Shaping a nanobody against an acidic, partly hydrophobic site on TnpV

The site considered here, on the TnpV protein of Enterococcus, posed a problem of mixed chemistry. Its helices were rich in glutamate, yet they also presented methionine and leucine, next to a C-terminal tail bearing phenylalanine and valine. A binder had to cover nonpolar surface while leaving the neighboring carboxylates either solvated or paired with polar partners.

The target sequence was: MTGNHELSKQEMMIQEYLQENQATLYHELYLSGELMIYLKKKEEQLKTKEQKIFQKLLQQRVEQLPTELLHRTQVINQLKEKAHEMTLEDLFPV

The starting nanobody sequence was: QVQLVETGGGLVQPGGSLRLSCTASGFTFSSDITTWYRQAPGKQRELVAVIFGITGRTNYTDSVRGRFTISRDNTKNMVYLQMNSLKPEDTAVYYCNVLGTGSWGQGTQVTVSS

Structure prediction before any mutation:
């Protein structure tokens, strides 16, 4: 781990999940030096899924979006936050 | 500086109930993903329950499903774990956590014994 290679927020969440719920996989990745590659790949997969979920949510709401710019932006940001959370549900299959 | 505090643990007989509480200082529960974990002596910490702040969905590990309920009260800024039909194998220290904060409290001891 290098001094200027802070993990992104999402990578930190993925790492915390691995450490607490898949400790064997975490240790195998850490010892093999593949942890950062895994985190970046998983982050990319989650971002792709998040975009797909957001577009679906937006399409469902397109005819109900406010016309006033500020309120429209607020609704769109709420949909982005919801999509982000729905993407993270995959980390907790339990 | 997020600090989480778990309360409500204690000694209870099998079949009994307890309600655990998680409070936070410097932090307000809202759109976060909050979890309960437990750790029995000699075992690894295990996930028990999760609540998703935006959707309100919950999930549970199989051994507690149907007996435990995670919930959130935004007016009190608290997350709860209602534990019913307690069994000796539920004996553990219980911890709440908010995903991505890295913060853990000291936990609260739950002991189920006759």
């Amino acid at each position: 781990m290098t001094g200027n290679h802070e993990l992104s927020k999402q990578e930190m969440m993925i790492q915390e999940y691995l450490q607490e719920n898949q400790a064997t996989l975490y240790h195998e990745l850490y010892l093999s030096g593949e942890l950062m590659i895994y985190l970046k790949k998983k982050e990319e997969q989650l971002k792709t899924k998040e975009q797909k979920i957001f577009q679906k949510l937006l399409q469902q709401r397109v005819e109900q979006l406010p016309t006033e710019l500020l309120h429209r932006t607020q609704v769109i940001n709420q949909l982005k936050e919801k999509a982000h959370e729905m993407t993270l549900e995959d980390l907790f299959p339990v | 500086q997020v600090q989480l505090v778990e309360t409500g643990g204690g000694l209870v007989q099998p079949g009994g109930s307890l309600r655990l509480s998680c409070t936070a200082s410097g932090f307000t529960f809202s759109s976060d993903i909050t979890t309960w974990y437990r750790q029995a002596p000699g075992k690894q910490r295990e996930l028990v329950a999760v609540i998703f702040g935006i959707t309100g969905r919950t999930n549970y590990t199989d051994s507690v499903r149907g007996r435990f309920t995670i919930s959130r009260d935004n007016t009190k800024n608290m997350v709860y774990l209602q534990m019913n039909s307690l069994k000796p194998e539920d004996t553990a220290v219980y911890y709440c956590n908010v995903l991505g904060t890295g913060s853990w409290g000291q936990g609260t001891q739950v002991t189920v014994s006759s």

Residues were numbered sequentially along each chain, without an antibody numbering scheme. All structures and outcomes were computed rather than measured, and real binding may differ.

In the starting model, binder residues I33, T35, L47, V50, F52 and L99 gathered around the target's F92. CDR2 lay against the target helix carrying E85 and E89, CDR3 reached target E16, and the framework residues Y37, R45 and W104 met target E20. Each mutant was made from, and compared with, the best design so far, here called the current lead.

The CDR1 edit T35P was predicted to improve binding. Proline rested against target F92 as threonine had, and a compact side chain without a hydroxyl may have suited the aromatic ring better. Elsewhere, the backbones of binder T101 and G102 gained hydrogen bonds to target E16, while binder Y37 lost its hydrogen bond to target N21 and binder I54 its packing against target K82. This mutant became the current lead.

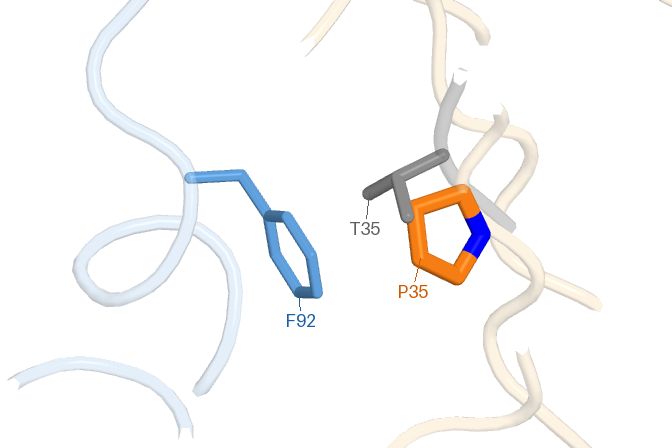
T35P beside target F92, with the old side chain in gray, the new one in orange and the target in blue. Only one of the repeated predictions is pictured each time, with dashes for its possible hydrogen bonds; a bond that most other predictions lack is treated as absent in the text.

Together, I54D and R57H in CDR2 were predicted to impair binding severely. In the lead, I54 lay against target E81 and E85, and R57 formed a salt bridge with target E89. The mutant could not be placed reliably on the target. Adding a carboxylate among glutamates while removing a positive charge plausibly worsened the electrostatics, although the share of each edit was unresolved.

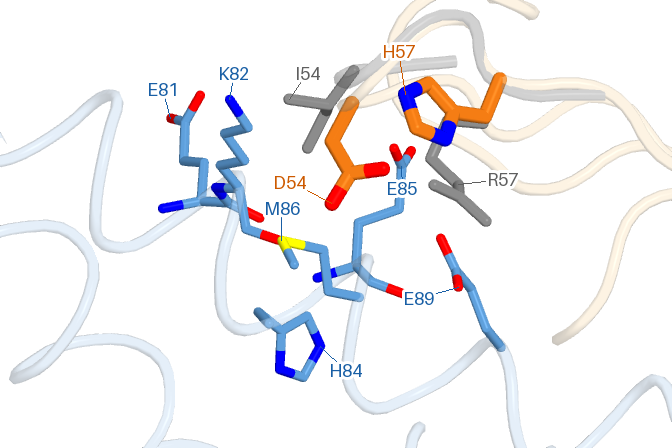
I54D and R57H, laid onto the lead's pose, near target E81, K82, E85 and E89.

The G53P mutant was predicted to bind better. Glycine had made a backbone hydrogen bond to target E85, whereas proline, which has no amide hydrogen, only grazed that residue. Binder I33 also lost contact with target E85, but binder I54 regained its packing against target K82. Proline may have repaid the lost bond by restricting CDR2 to a useful shape. The edit was carried forward with T35P.

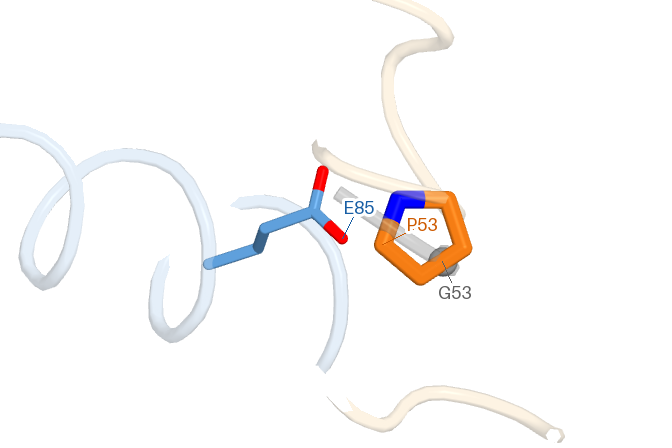
G53P beside target E85.

F52M was computed to be strongly unfavorable. The binder's phenylalanine had spanned target E85, E89 and F92, and with methionine no dependable complex emerged. A flexible chain probably could not replace a flat, rigid ring lying between the helix and the tail.

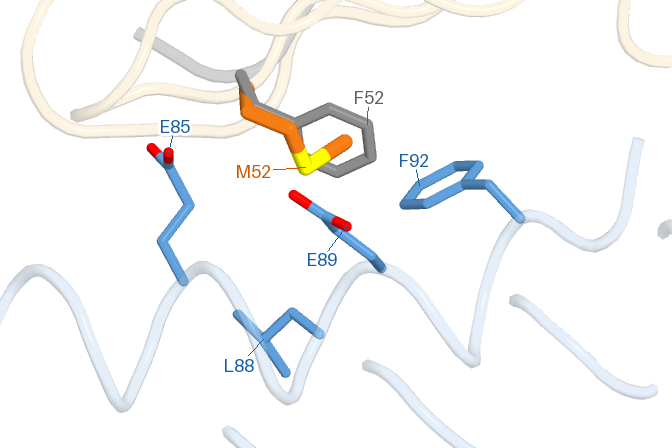
F52M, superimposed on the lead's pose, with target E85, L88, E89 and F92.

Combining P35A with R57T was predicted to diminish binding greatly. P35 had touched target F92 and R57 had paired with target E89, but the mutant's position was too uncertain to assign new contacts. Alanine offers less nonpolar surface and threonine cannot form a salt bridge, so either edit could have been responsible.

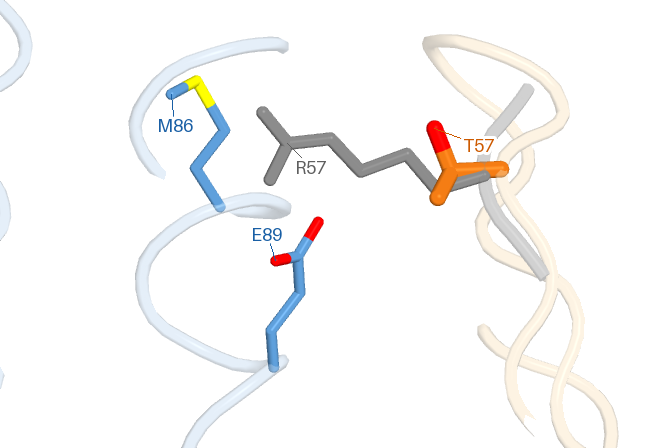
R57T, laid onto the lead's pose, near target M86 and E89.

A mutant carrying P53N and T55Y was predicted to bind far worse. N53 restored a backbone hydrogen bond to target E85. Y55 kept its own backbone bond to that glutamate and packed against it and target M86, but lost threonine's side-chain hydrogen bond to E85 and its contact with target K82. The nanobody shifted, bringing its L99 onto target L91 and taking its Y37 off target E20. A looser loop or the bulk of tyrosine might have caused the displacement.

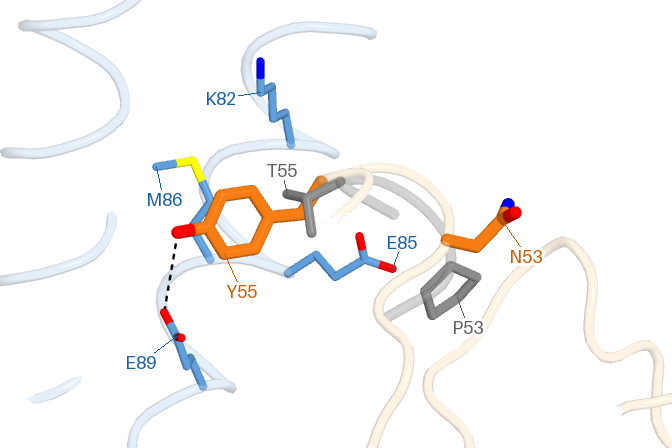
T55Y and P53N with target K82, E85, M86 and E89.

N59D was predicted to impair binding sharply. Asparagine had rested on V94, the target's terminal residue, and the aspartate mutant had no well-defined binding mode. Because the two side chains are nearly the same shape, the likely cause was negative charge brought to a nonpolar contact on an already acidic site.

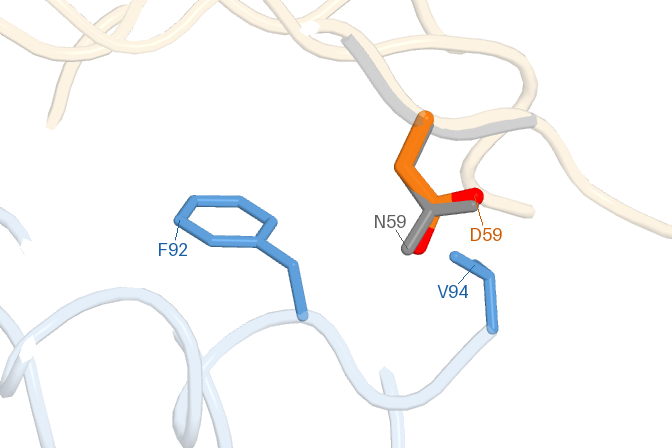
N59D, overlaid on the lead's pose, beside target F92 and V94.

With F52W, the nanobody was predicted to bind much worse. Tryptophan retained the contacts with target E85, E89 and F92 and added target L88, so the contacts alone did not explain the loss. Taken with F52M, the result suggested that this position needed the particular size and shape of phenylalanine.

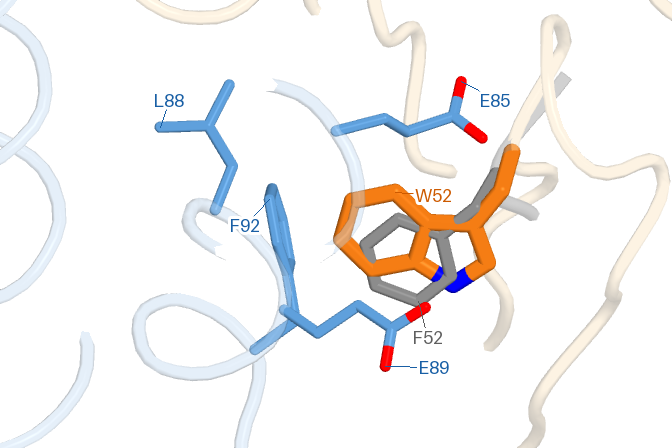
F52W among target E85, L88, E89 and F92.

The pairing of T55S with G100V was computed to be highly unfavorable. In the lead, T55 touched target K82 and hydrogen-bonded to target E85, while the G100 backbone bonded to target E16. No trustworthy arrangement was found for the mutant. Serine kept the hydroxyl but gave up a methyl group, and branched valine may have disturbed a CDR3 conformation open to glycine; the two effects could not be separated.

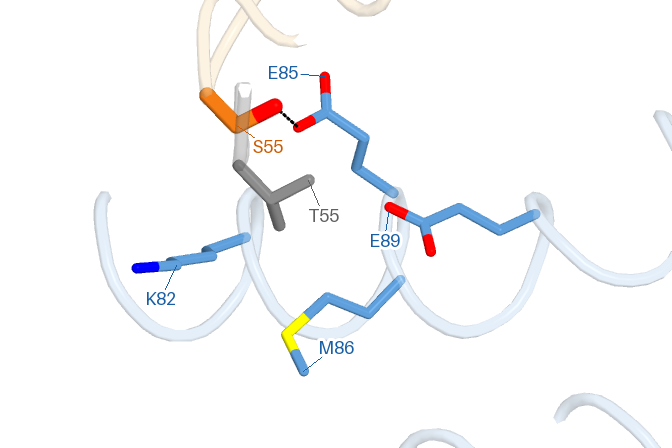
T55S with target K82, E85, M86 and E89.

I54E was predicted to diminish binding drastically. Isoleucine had packed along target E81, K82 and E85, with its backbone bonded to E85, whereas the mutant could not be positioned with any certainty. Repulsion from the target's glutamates was a reasonable inference, and one consistent with the earlier mutant containing I54D.

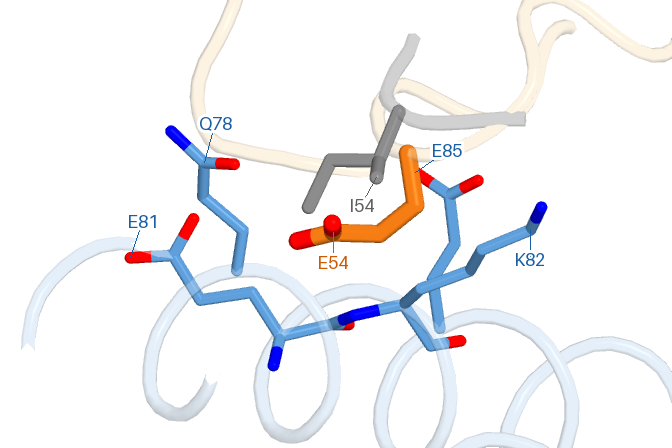
I54E, laid onto the lead's pose, near target Q78, E81, K82 and E85.

In CDR3, T101N and G102H were together predicted to impair binding. Both original residues had made backbone hydrogen bonds to target E16. H102 packed against that glutamate and hydrogen-bonded to it, but N101 made no lasting contact. Binder G100 also lost its bond to E16, and binder Y37 and W104 came away from target E20. The histidine's new contacts apparently did not offset these wider losses.

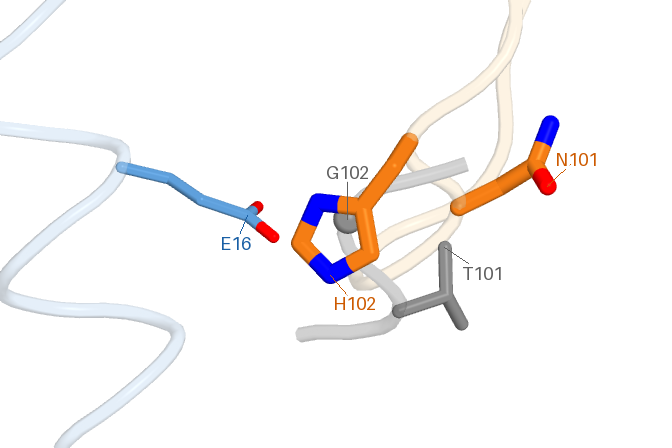
G102H and T101N beside target E16.

The combination of T55I and L99F was predicted to boost binding. I55 gave up the hydroxyl's hydrogen bond to target E85 but kept the backbone bond, and its packing extended from target K82 to E85, M86 and E89. F99 retained leucine's contacts with target M13 and F92 and also reached E16 and L91. Binder N97 gained a hydrogen bond to target E16 as binder T101 and G102 lost theirs. Broader nonpolar packing probably explained the gain, though neither edit could be credited alone. Both entered the current lead.

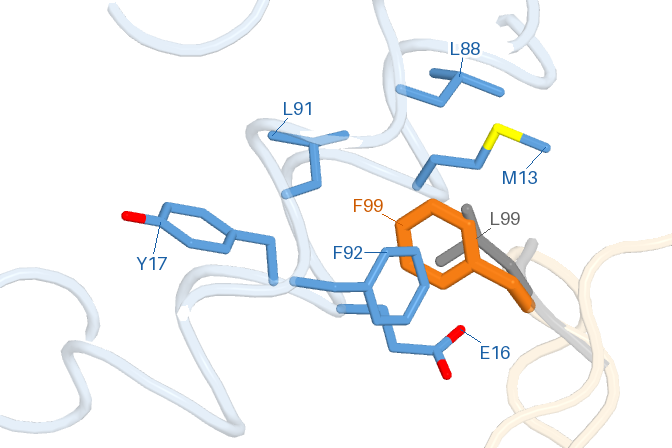
L99F among target M13, E16, Y17, L88, L91 and F92.

I33M, in CDR1, was computed to be very unfavorable. Methionine touched the same target residues as isoleucine, namely E85, L88 and F92, so the contacts offered no explanation. The stiffer, branched isoleucine may simply have fitted the space more closely.

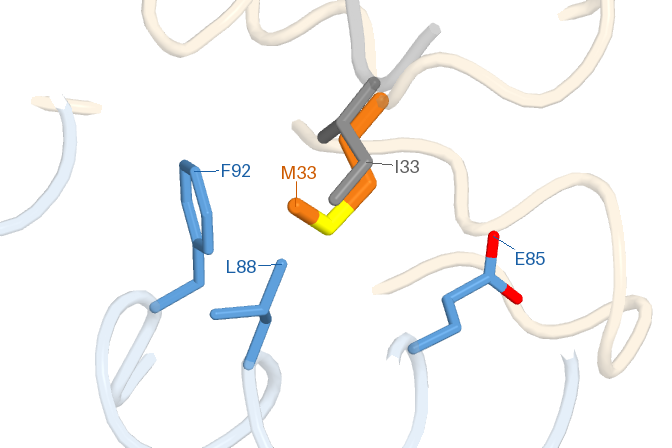
I33M with target E85, L88 and F92.

The P35M mutant was predicted to bind worse. Methionine still met target F92, but binder Y37 lost its packing against target E20 and binder N97 its hydrogen bond to target E16. Nonpolar character thus seemed insufficient at position 35, where the compactness or backbone restraint of proline may also have mattered.

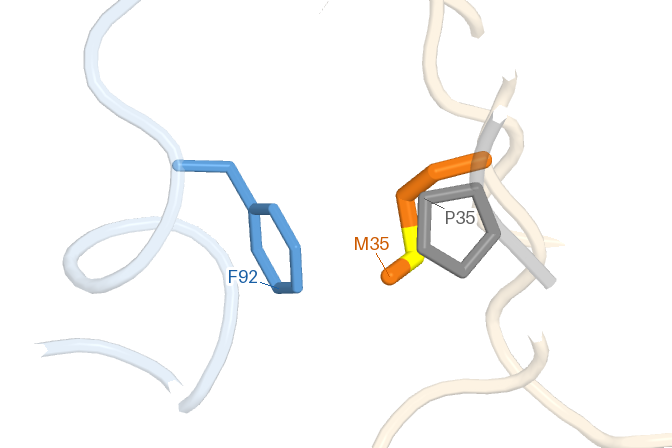
P35M beside target F92.

D32R was predicted to diminish binding. In the current lead, D32 formed a salt bridge with target K9. Arginine found no stable partner, and the bond between binder N97 and target E16 disappeared as well. Although the site was acidic overall, this position faced a lysine, and the local charge appeared to count for more.

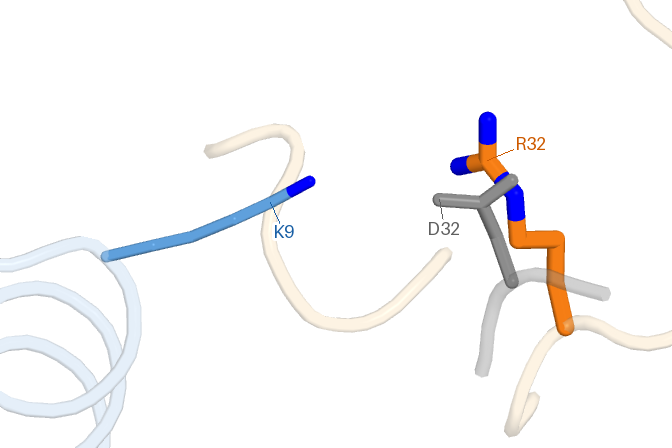
D32R near target K9.

D32Y together with the reversion F99L was computed to be unfavorable. Tyrosine lost the salt bridge with target K9 and made no persistent contact in its place, while leucine kept target M13 and F92 but no longer reached E16 or L91. The contacts of binder Y37 with target E20 and binder N97 with target E16 were also lost. The result fitted a role for both D32 and F99 without isolating either.

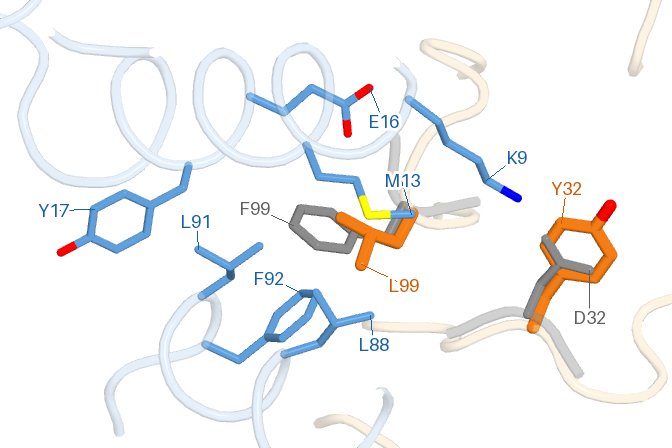
F99L and D32Y with target residues including K9, M13, E16, L91 and F92.

The best design overall therefore carried T35P, G53P, T55I and L99F. It was predicted to bind far better than the starting nanobody, and its interface was modelled with confidence.

Its sequence was: QVQLVETGGGLVQPGGSLRLSCTASGFTFSSDITPWYRQAPGKQRELVAVIFPIIGRTNYTDSVRGRFTISRDNTKNMVYLQMNSLKPEDTAVYYCNVFGTGSWGQGTQVTVSS

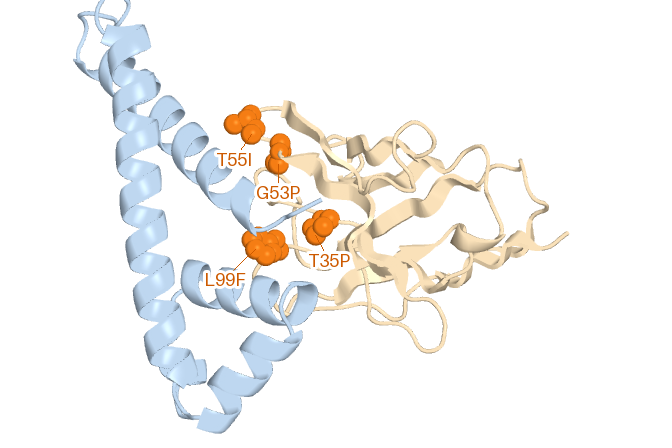
The whole final complex, with the target in pale blue, the binder in pale orange and the side chains that differ from the start as orange spheres.

Taken together, the predictions favored a closely fitted nonpolar surface around target F92, built from binder I33, P35, L47, V50, F52 and F99. Shape appeared to matter as much as hydrophobicity, with branched isoleucine preferred at 33, proline at 35 and phenylalanine at 52. Along the helix bearing target E85, they favored proline at binder position 53, followed by isoleucines at 54 and 55 that packed against the helix while their backbones bonded to the glutamate. The gains from I55 and F99 were seen only as a pair.

Around this core, the favored design matched charges locally, pairing binder D32 with target K9, binder R45 with target E20 and binder R57 with target E89, although R45 was never edited and R57 never alone. It also kept a neutral N59 against target V94, and N97 and G100 bonded to target E16. The predictions argued against acidic side chains at binder positions 54 and 59, methionine at 33, 35 or 52, tryptophan at 52, and giving up the negative charge at 32.